Student: The target is a rhodanese-like domain-containing protein from a Saprospiraceae bacterium.

Target sequence: MNNWLFLAFLSIGAISCAHAQSTETVVPGVKTTPGVVTNISVDQLAAALAADSSIHVLDVRSIQEYVGGHIANAKQIDILQNEHFKEEIQKLDKNHTYWVYCRSGHRSLIAADEMIRAGFTSVINVEGGFNAWSARKKE

Starting minibinder: SNKAMNEAIKKPLRKEREKLKDEIIRFGDALDDYKDAVKASGSGKGSPAAQAQIRSMESTLKSLFAQKASVKRQIQALN

Predicted structure:
């Protein structure tokens, strides 16, 4: 009984939001929450890059992985070089939004969390990382 | 005091959080290396045994992330 009432209320609220969003694209409408890492897909990253090629993409893989292929215009800072990573992110503008990726999304989730703890306001983790990104391009 | 007691409890929890961070990074790299080796060995599908090993490693990694989240919650509960 109560679940039906909550579902009906949420449906009414969702209808109002759906009214606004039925004409919207997913990206750049992705919202970040201060203090929380936001996760997106590689398709959402591709849409963000298509909308604005100047977005800040951060590759937290090794230099050898980066040289072997990377997302265009990505800045590379290896998370495994932890002291270097901490030094390099202090040089970045913490008020920008950063899209962070690694090979498969695990290292970049850790790196994104460290950036949030360091005072970055908007940090996005790219799920599936460069592996998922590369798989898109082969289509 | 409660404050001094909470800091004494939080200190080992912060150490555990850092240990789990390092484990996640190392294990995630190992999983990625294993997946790459499986792809390189043939058609890219891997044997049923290799696929089962990948699933097992993914489950372990998910568990490590859950443990880190639990430690974070325990630290926050003492603030």
């Amino acid at each position: 009984m109560n679940n039906w009432l909550f579902l009906a209320f949420l449906s009414i609220g969702a209808i109002s939001c759906a009214h606004a969003q039925s004409t919207e694209t997913v990206v750049p409408g992705v919202k970040t929450t201060p203090g929380v890492v936001t996760n997106i897909s590689v398709d959402q990253l591709a849409a963000a890059l298509a909308a604005d090629s100047s977005i800040h993409v951060l590759d937290v893989r090794s230099i050898q992985e980066y040289v072997g292929g990377h997302i265009a215009n990505a800045k590379q800072i290896d998370i495994l070089q932890n002291e270097h990573f901490k030094e390099e992110i202090q040089k970045l503008d913490k008020n920008h939004t950063y899209w962070v990726y690694c090979r498969s999304g695990h290292r970049s989730l850790i790196a994104a969390d460290e950036m949030i703890r360091a005072g970055f306001t908007s940090v996005i983790n790219v799920e599936g990382g460069f592996n998922a990104w590369s798989a898109r391009k082969k289509e | 005091s409660n404050k001094a007691m909470n800091e004494a409890i939080k200190k080992p929890l912060r150490k555990e959080r850092e240990k789990l961070k390092d484990e996640i990074i190392r294990f995630g790299d190992a999983l990625d290396d294993y997946k790459d080796a499986v792809k390189a060995s043939g058609s890219g599908k891997g044997s049923p045994a290799a696929q089962a090993q990948i699933r097992s490693m993914e489950s372990t990694l998910k568990s490590l992330f859950a443990q880190k989240a639990s430690v974070k919650r325990q630290i926050q509960a003492l603030n």

Tutor: Every structure and binding outcome here is a computed prediction, and none has been measured in an assay.

Student: What happens in the first step, with D33N+K72N in the binder?

Tutor: There is a large predicted gain, and both edits are carried forward. On the binder's first helix, D33 forms a salt bridge with target R103, while neutral N33 makes a hydrogen bond to it. On the second helix, K72 only grazes target D113, whereas N72 hydrogen-bonds to it. Binder D29 also loses its salt bridge with target R107. This step alone cannot divide the credit between the edits.

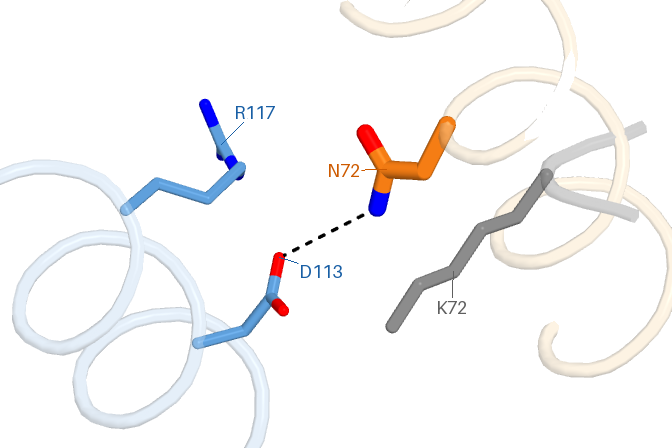
K72N is shown near target D113 and R117, with the old side chain gray, the new one orange and target residues blue. Dashes in these pictures mark polar contacts in a single prediction; the description keeps to bonds found in a majority of the models.

Student: What about I24L, on the first helix?

Tutor: It is predicted to impair binding. Either side chain rests against target I110, but with leucine the pose shifts and binder N72 loses its hydrogen bond to target D113. The two are the same size, so isoleucine's branching near the backbone may be the better fit.

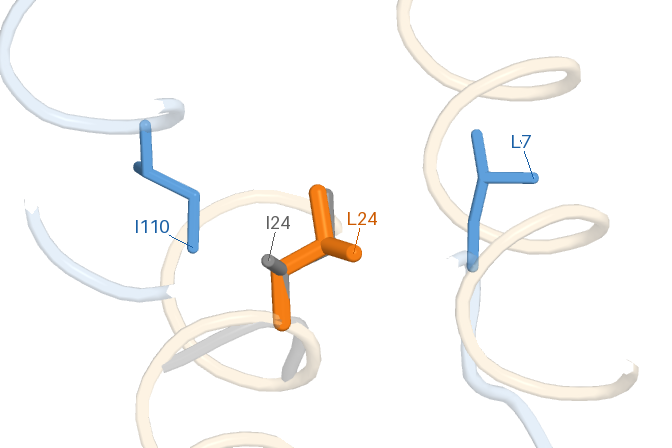
I24L is shown with target L7 and I110, the old binder laid onto the new pose.

Student: And D32E+F65I?

Tutor: Computed binding goes down sharply, and the binder has no reliable placement. In the best design so far, D32 lies against target R103 and hydrogen-bonds to the loop residue S104, while F65, on the second helix, covers target H106, L109 and I110. Lengthening the acid or removing the ring could each disturb that fit.

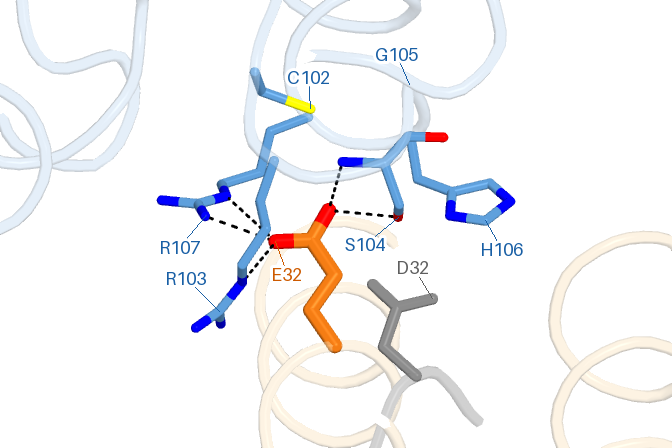
D32E is shown beside the target stretch from C102 to R107.

Student: How does N72Q fare?

Tutor: Predicted binding is essentially unchanged, so N72 stays. The longer glutamine gives up the hydrogen bond to target D113 and leans on target R117 instead, which suggests that the bond is replaceable.

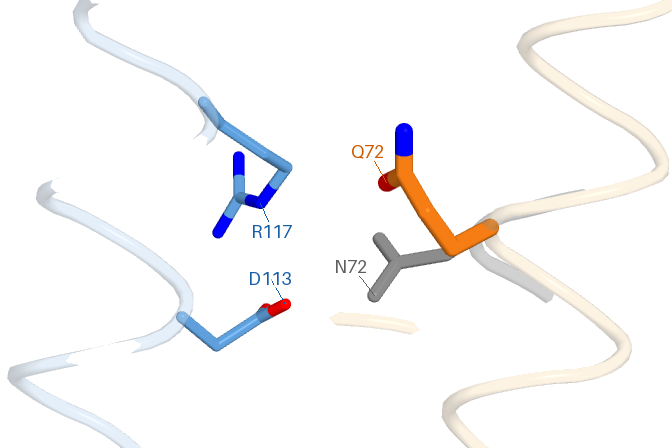
N72Q is shown with target D113 and R117.

Student: And N72H, at the same position?

Tutor: That gives a predicted loss. Histidine also trades target D113 for contact with R117, and binder K68 settles against target I110. Since glutamine makes the same trade harmlessly, the contacts do not explain the difference. The rigid ring may be harder to accommodate.

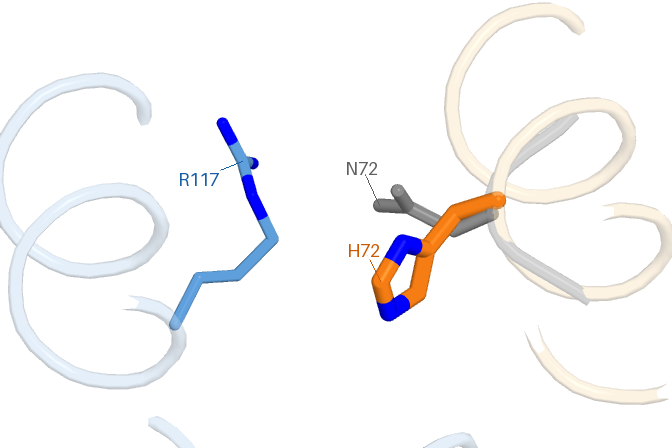
N72H is shown with target R117, the old binder laid onto the new pose.

Student: What does D22F do?

Tutor: The binder is predicted to bind more tightly, and this becomes the best design so far. D22, on the first helix, has no stable partner, but phenylalanine reaches L80 in a target loop. Nearby, binder E18 gains a hydrogen bond to target N82, and binder K21 now touches target I79 and hydrogen-bonds to its backbone. Covering the greasy leucine probably helps seat this part of the helix.

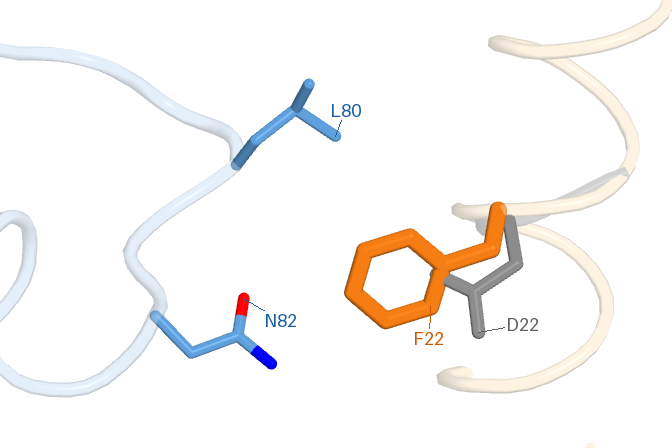
D22F is shown with target L80 and N82, the old binder laid onto the new pose.

Student: With F22 in place, what about D29N?

Tutor: Computed binding stays about level, and the edit is not kept. Binder D29 has no persistent target contact by now, and asparagine adds a hydrogen bond to target R103. That arginine already has partners in binder N33 and D36, so another may add little.

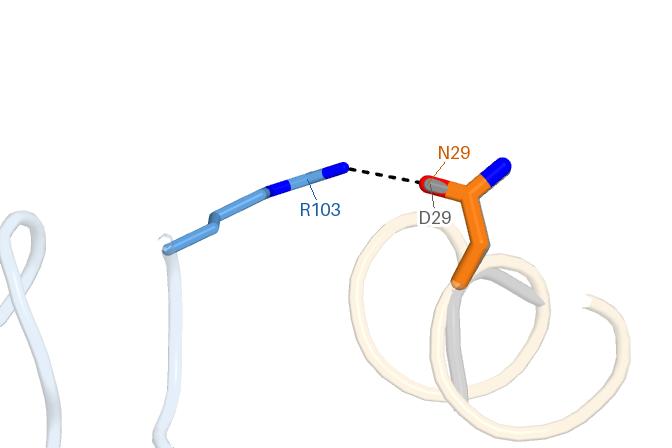
D29N is shown with target R103.

Student: And D29N+D32H together?

Tutor: The pair brings a large predicted loss, with no dependable bound arrangement. D29N alone is harmless, so suspicion falls on D32H or the combination. A bulky ring replaces the small acid that hydrogen-bonds to target S104, and it may not fit against that loop.

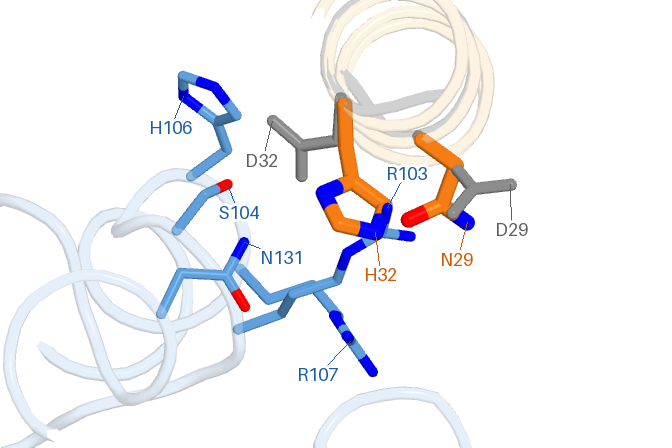
D32H and D29N are shown near target R103, S104, H106 and R107, the variant laid onto the earlier design's pose.

Student: What comes of D32G+L78Q?

Tutor: It is predicted to be very harmful. Glycine has no side chain to bond with target S104 and only brushes R103, and it can also loosen a helix. Position 78, at the end of the binder's second helix, makes no lasting target contact as either residue. The interface change points to D32G, though L78Q could affect the binder's own fold.

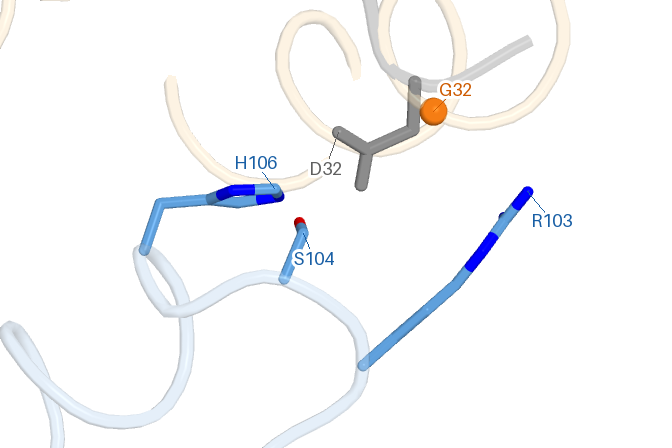
D32G is shown with target R103, S104 and H106.

Student: How about L61I+K68I, both on the second helix?

Tutor: Computed binding goes down. I61 sits against target H106 just as L61 does, but I68 cannot form the salt bridge that K68 makes with target D113. On the first helix, E18 also lets go of target N82, and K21 of target I79. The lost charge pair is a plausible cause, although neither edit is isolated.

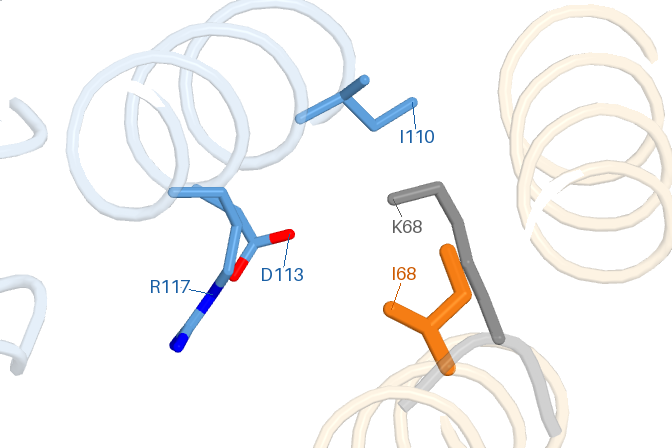
K68I is shown with target I110, D113 and R117.

Student: What if the binder takes K21D?

Tutor: It is predicted to bind more weakly. K21 lies along target I79 and I110, hydrogen-bonds to N82 and the I79 backbone, and forms a salt bridge with E114. Aspartate keeps only the I110 contact and sits near the like-charged D113. It gains a salt bridge with target R117, but binder F22 comes off target L80. This spot appears to suit a long, positive side chain.

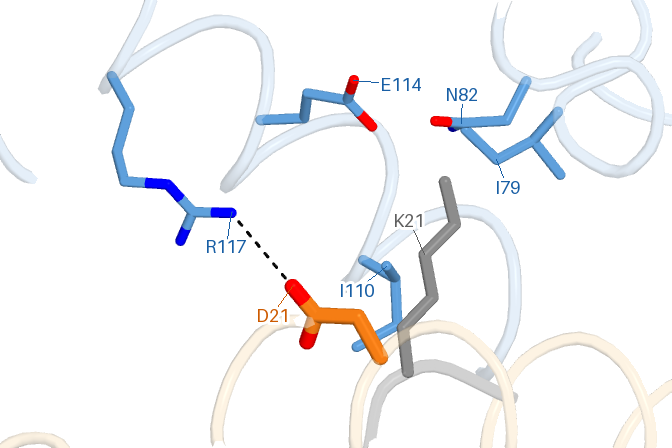
K21D is shown with target I79, N82, I110, E114 and R117.

Student: What is the result of F65Y?

Tutor: A large predicted loss. Binder F65 spans target H106, L109 and I110. Tyrosine keeps L109 and hydrogen-bonds to the H106 backbone, but loses the close fit against H106 and I110, and binder D36 no longer pairs with target R103. The added hydroxyl probably pushes the ring out of place on this largely nonpolar patch.

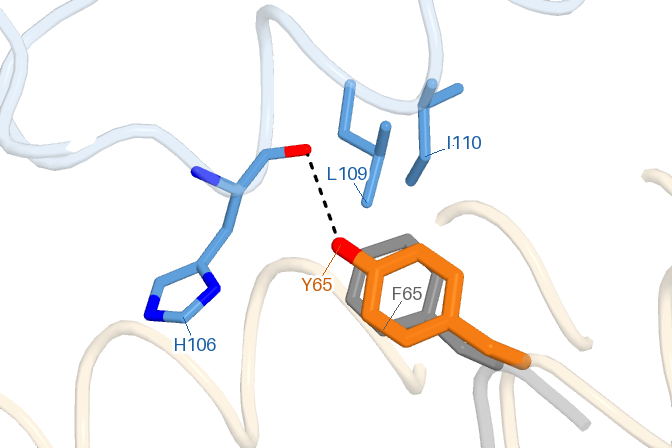
F65Y is shown with target H106, L109 and I110.

Student: And L61Y+F65M?

Tutor: These are predicted to impair binding greatly. Y61 keeps leucine's contact with target H106 and adds a hydrogen bond to it, but M65 holds only L109 from the patch that phenylalanine covers. Binder N72 also loses its bond to target D113. The missing ring may matter, though Y61 could share the responsibility.

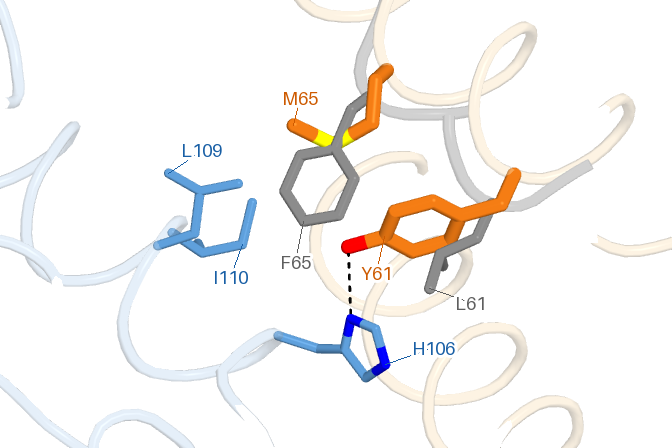
F65M and L61Y are shown with target H106, L109 and I110.

Student: What about N72K, which restores the starting residue?

Tutor: It is predicted to be harmless, with no clear gain, so N72 remains. Asparagine here hydrogen-bonds to target D113 and touches R117, while lysine makes a salt bridge with D113. Their equal showing suggests that D33N supplies most of the first step's gain, although F22 has joined the design since then.

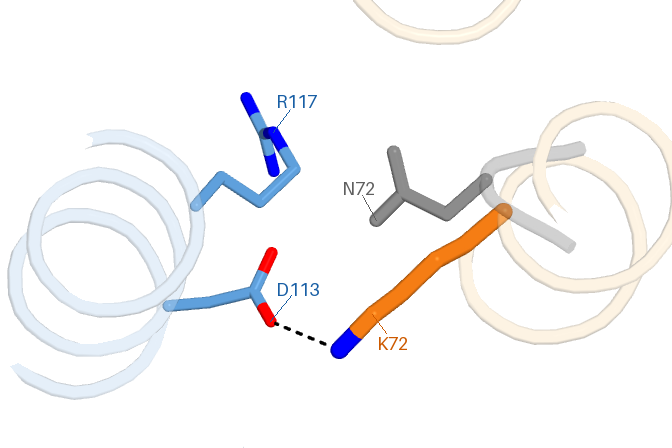
N72K is shown with target D113 and R117.

Student: How does D32E do alone?

Tutor: The binder is predicted to bind more weakly. Glutamate still touches target S104 but no longer hydrogen-bonds to it, and binder D36 loses its salt bridge with target R103. The charge is the same, so the extra length is the likely problem.

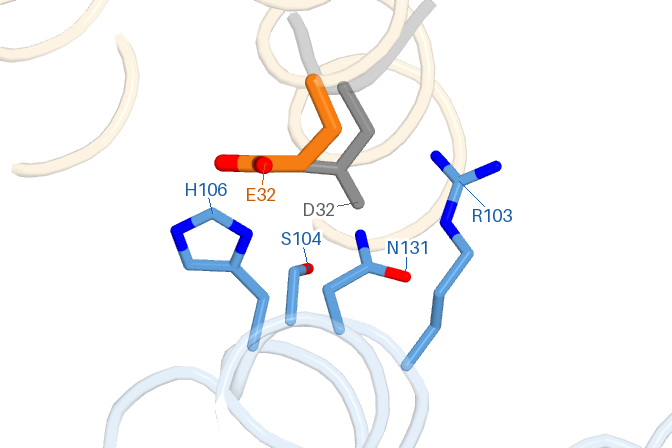
D32E is shown with target R103, S104, H106 and N131.

Student: And D32A?

Tutor: This too is a predicted loss. Alanine makes only glancing contact with target R103 and S104 and cannot form aspartate's hydrogen bond. Because alanine suits helices well, the missing polar contact is a likelier explanation than a weakened helix.

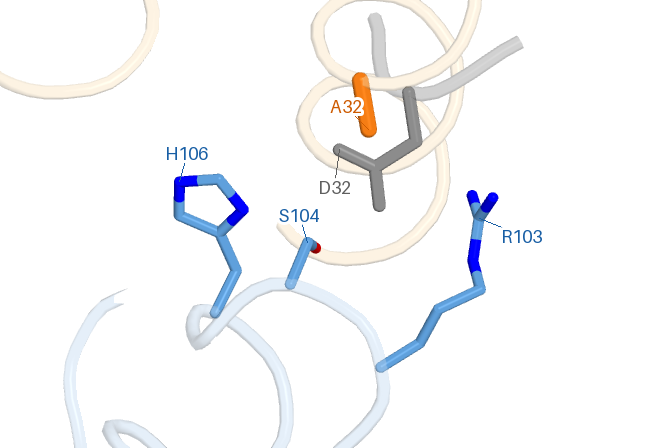
D32A is shown with target R103, S104 and H106.

Student: What happens with K21L+F22I?

Tutor: Computed binding falls steeply, and the predictions settle on no trustworthy pose. Leucine cannot supply K21's polar links to target I79, N82 and E114, and isoleucine has less reach than F22 toward target L80. Either change could unseat the first helix.

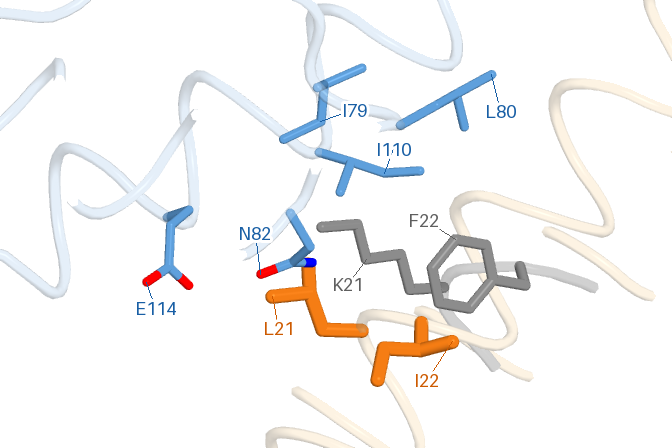
K21L and F22I are shown with target I79, L80, N82, I110 and E114.

Student: And F65Y+K68H?

Tutor: The pair is predicted to be harmful. Y65 hydrogen-bonds to target H106 and touches L109 but leaves I110, and H68 loses lysine's salt bridge with target D113. Binder I25 also comes off target I110, and binder L61 off target H106. The loss is smaller than for F65Y alone, which the contacts do not clearly explain.

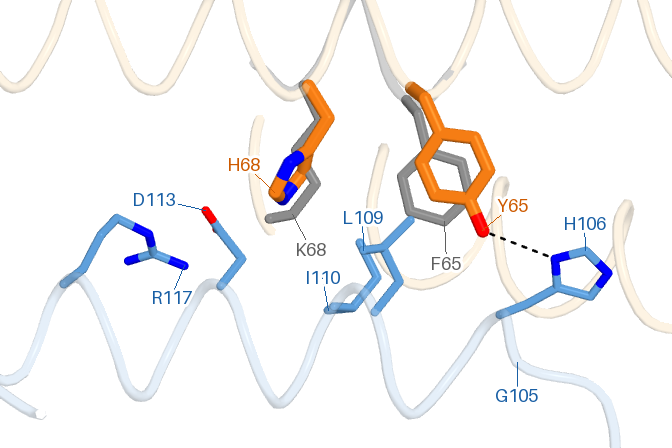
F65Y and K68H are shown with target H106, L109, I110, D113 and R117.

Student: What about F65M by itself?

Tutor: Computed binding goes down. Methionine only skims target H106 and gives up L109 and I110, while binder N72 loses its bond to target D113. A flexible nonpolar chain seems a poor substitute for the broad, flat ring. The predicted loss is larger with L61Y added, suggesting that tyrosine at 61 does harm of its own in that pair.

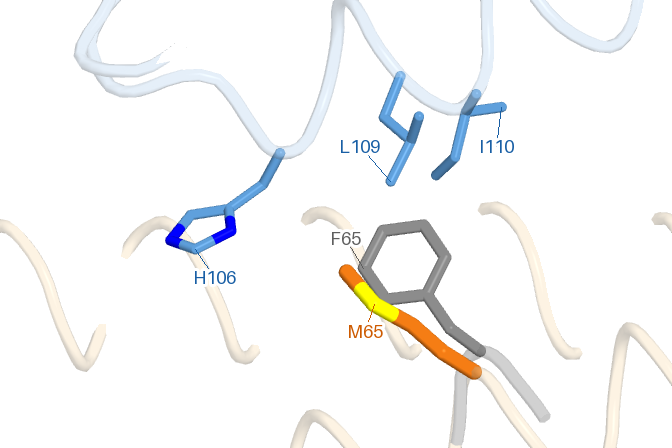
F65M is shown with target H106, L109 and I110.

Student: Which design comes out best overall?

Tutor: The one with D22F+D33N+K72N, which has a confidently modelled interface and a large predicted gain over the start.

Its sequence: SNKAMNEAIKKPLRKEREKLKFEIIRFGDALDNYKDAVKASGSGKGSPAAQAQIRSMESTLKSLFAQKASVNRQIQALN

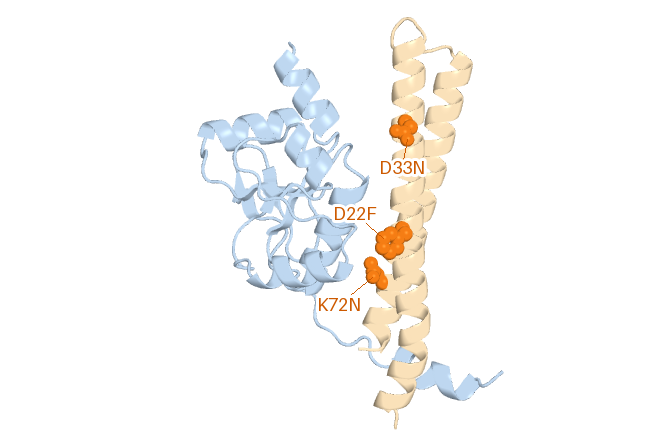
The whole final complex is shown with the target pale blue, the binder pale orange and the side chains that differ from the start as orange spheres.

Student: So what does this target want from a binder?

Tutor: The predictions favor nonpolar cover for target H106, L109 and I110, supplied by binder I24, I25, L61 and especially F65, with F22 extending the cover to target L80. Around that core they favor well-placed polar groups: a long, positive K21 toward target I79, N82 and E114, a short D32 at target S104, and N33 and D36 at target R103. Lysine at 68, facing target D113, also seems worth keeping, though it is never changed alone. Binder position 72 accepts asparagine, glutamine or lysine, and 29 accepts aspartate or asparagine.

The predictions argue against replacing D32 or F65, even with close relatives, and against an acid at 21, leucine at 24 or histidine at 72. An added hydrogen bond does not appear to repay a poorer fit on the nonpolar patch.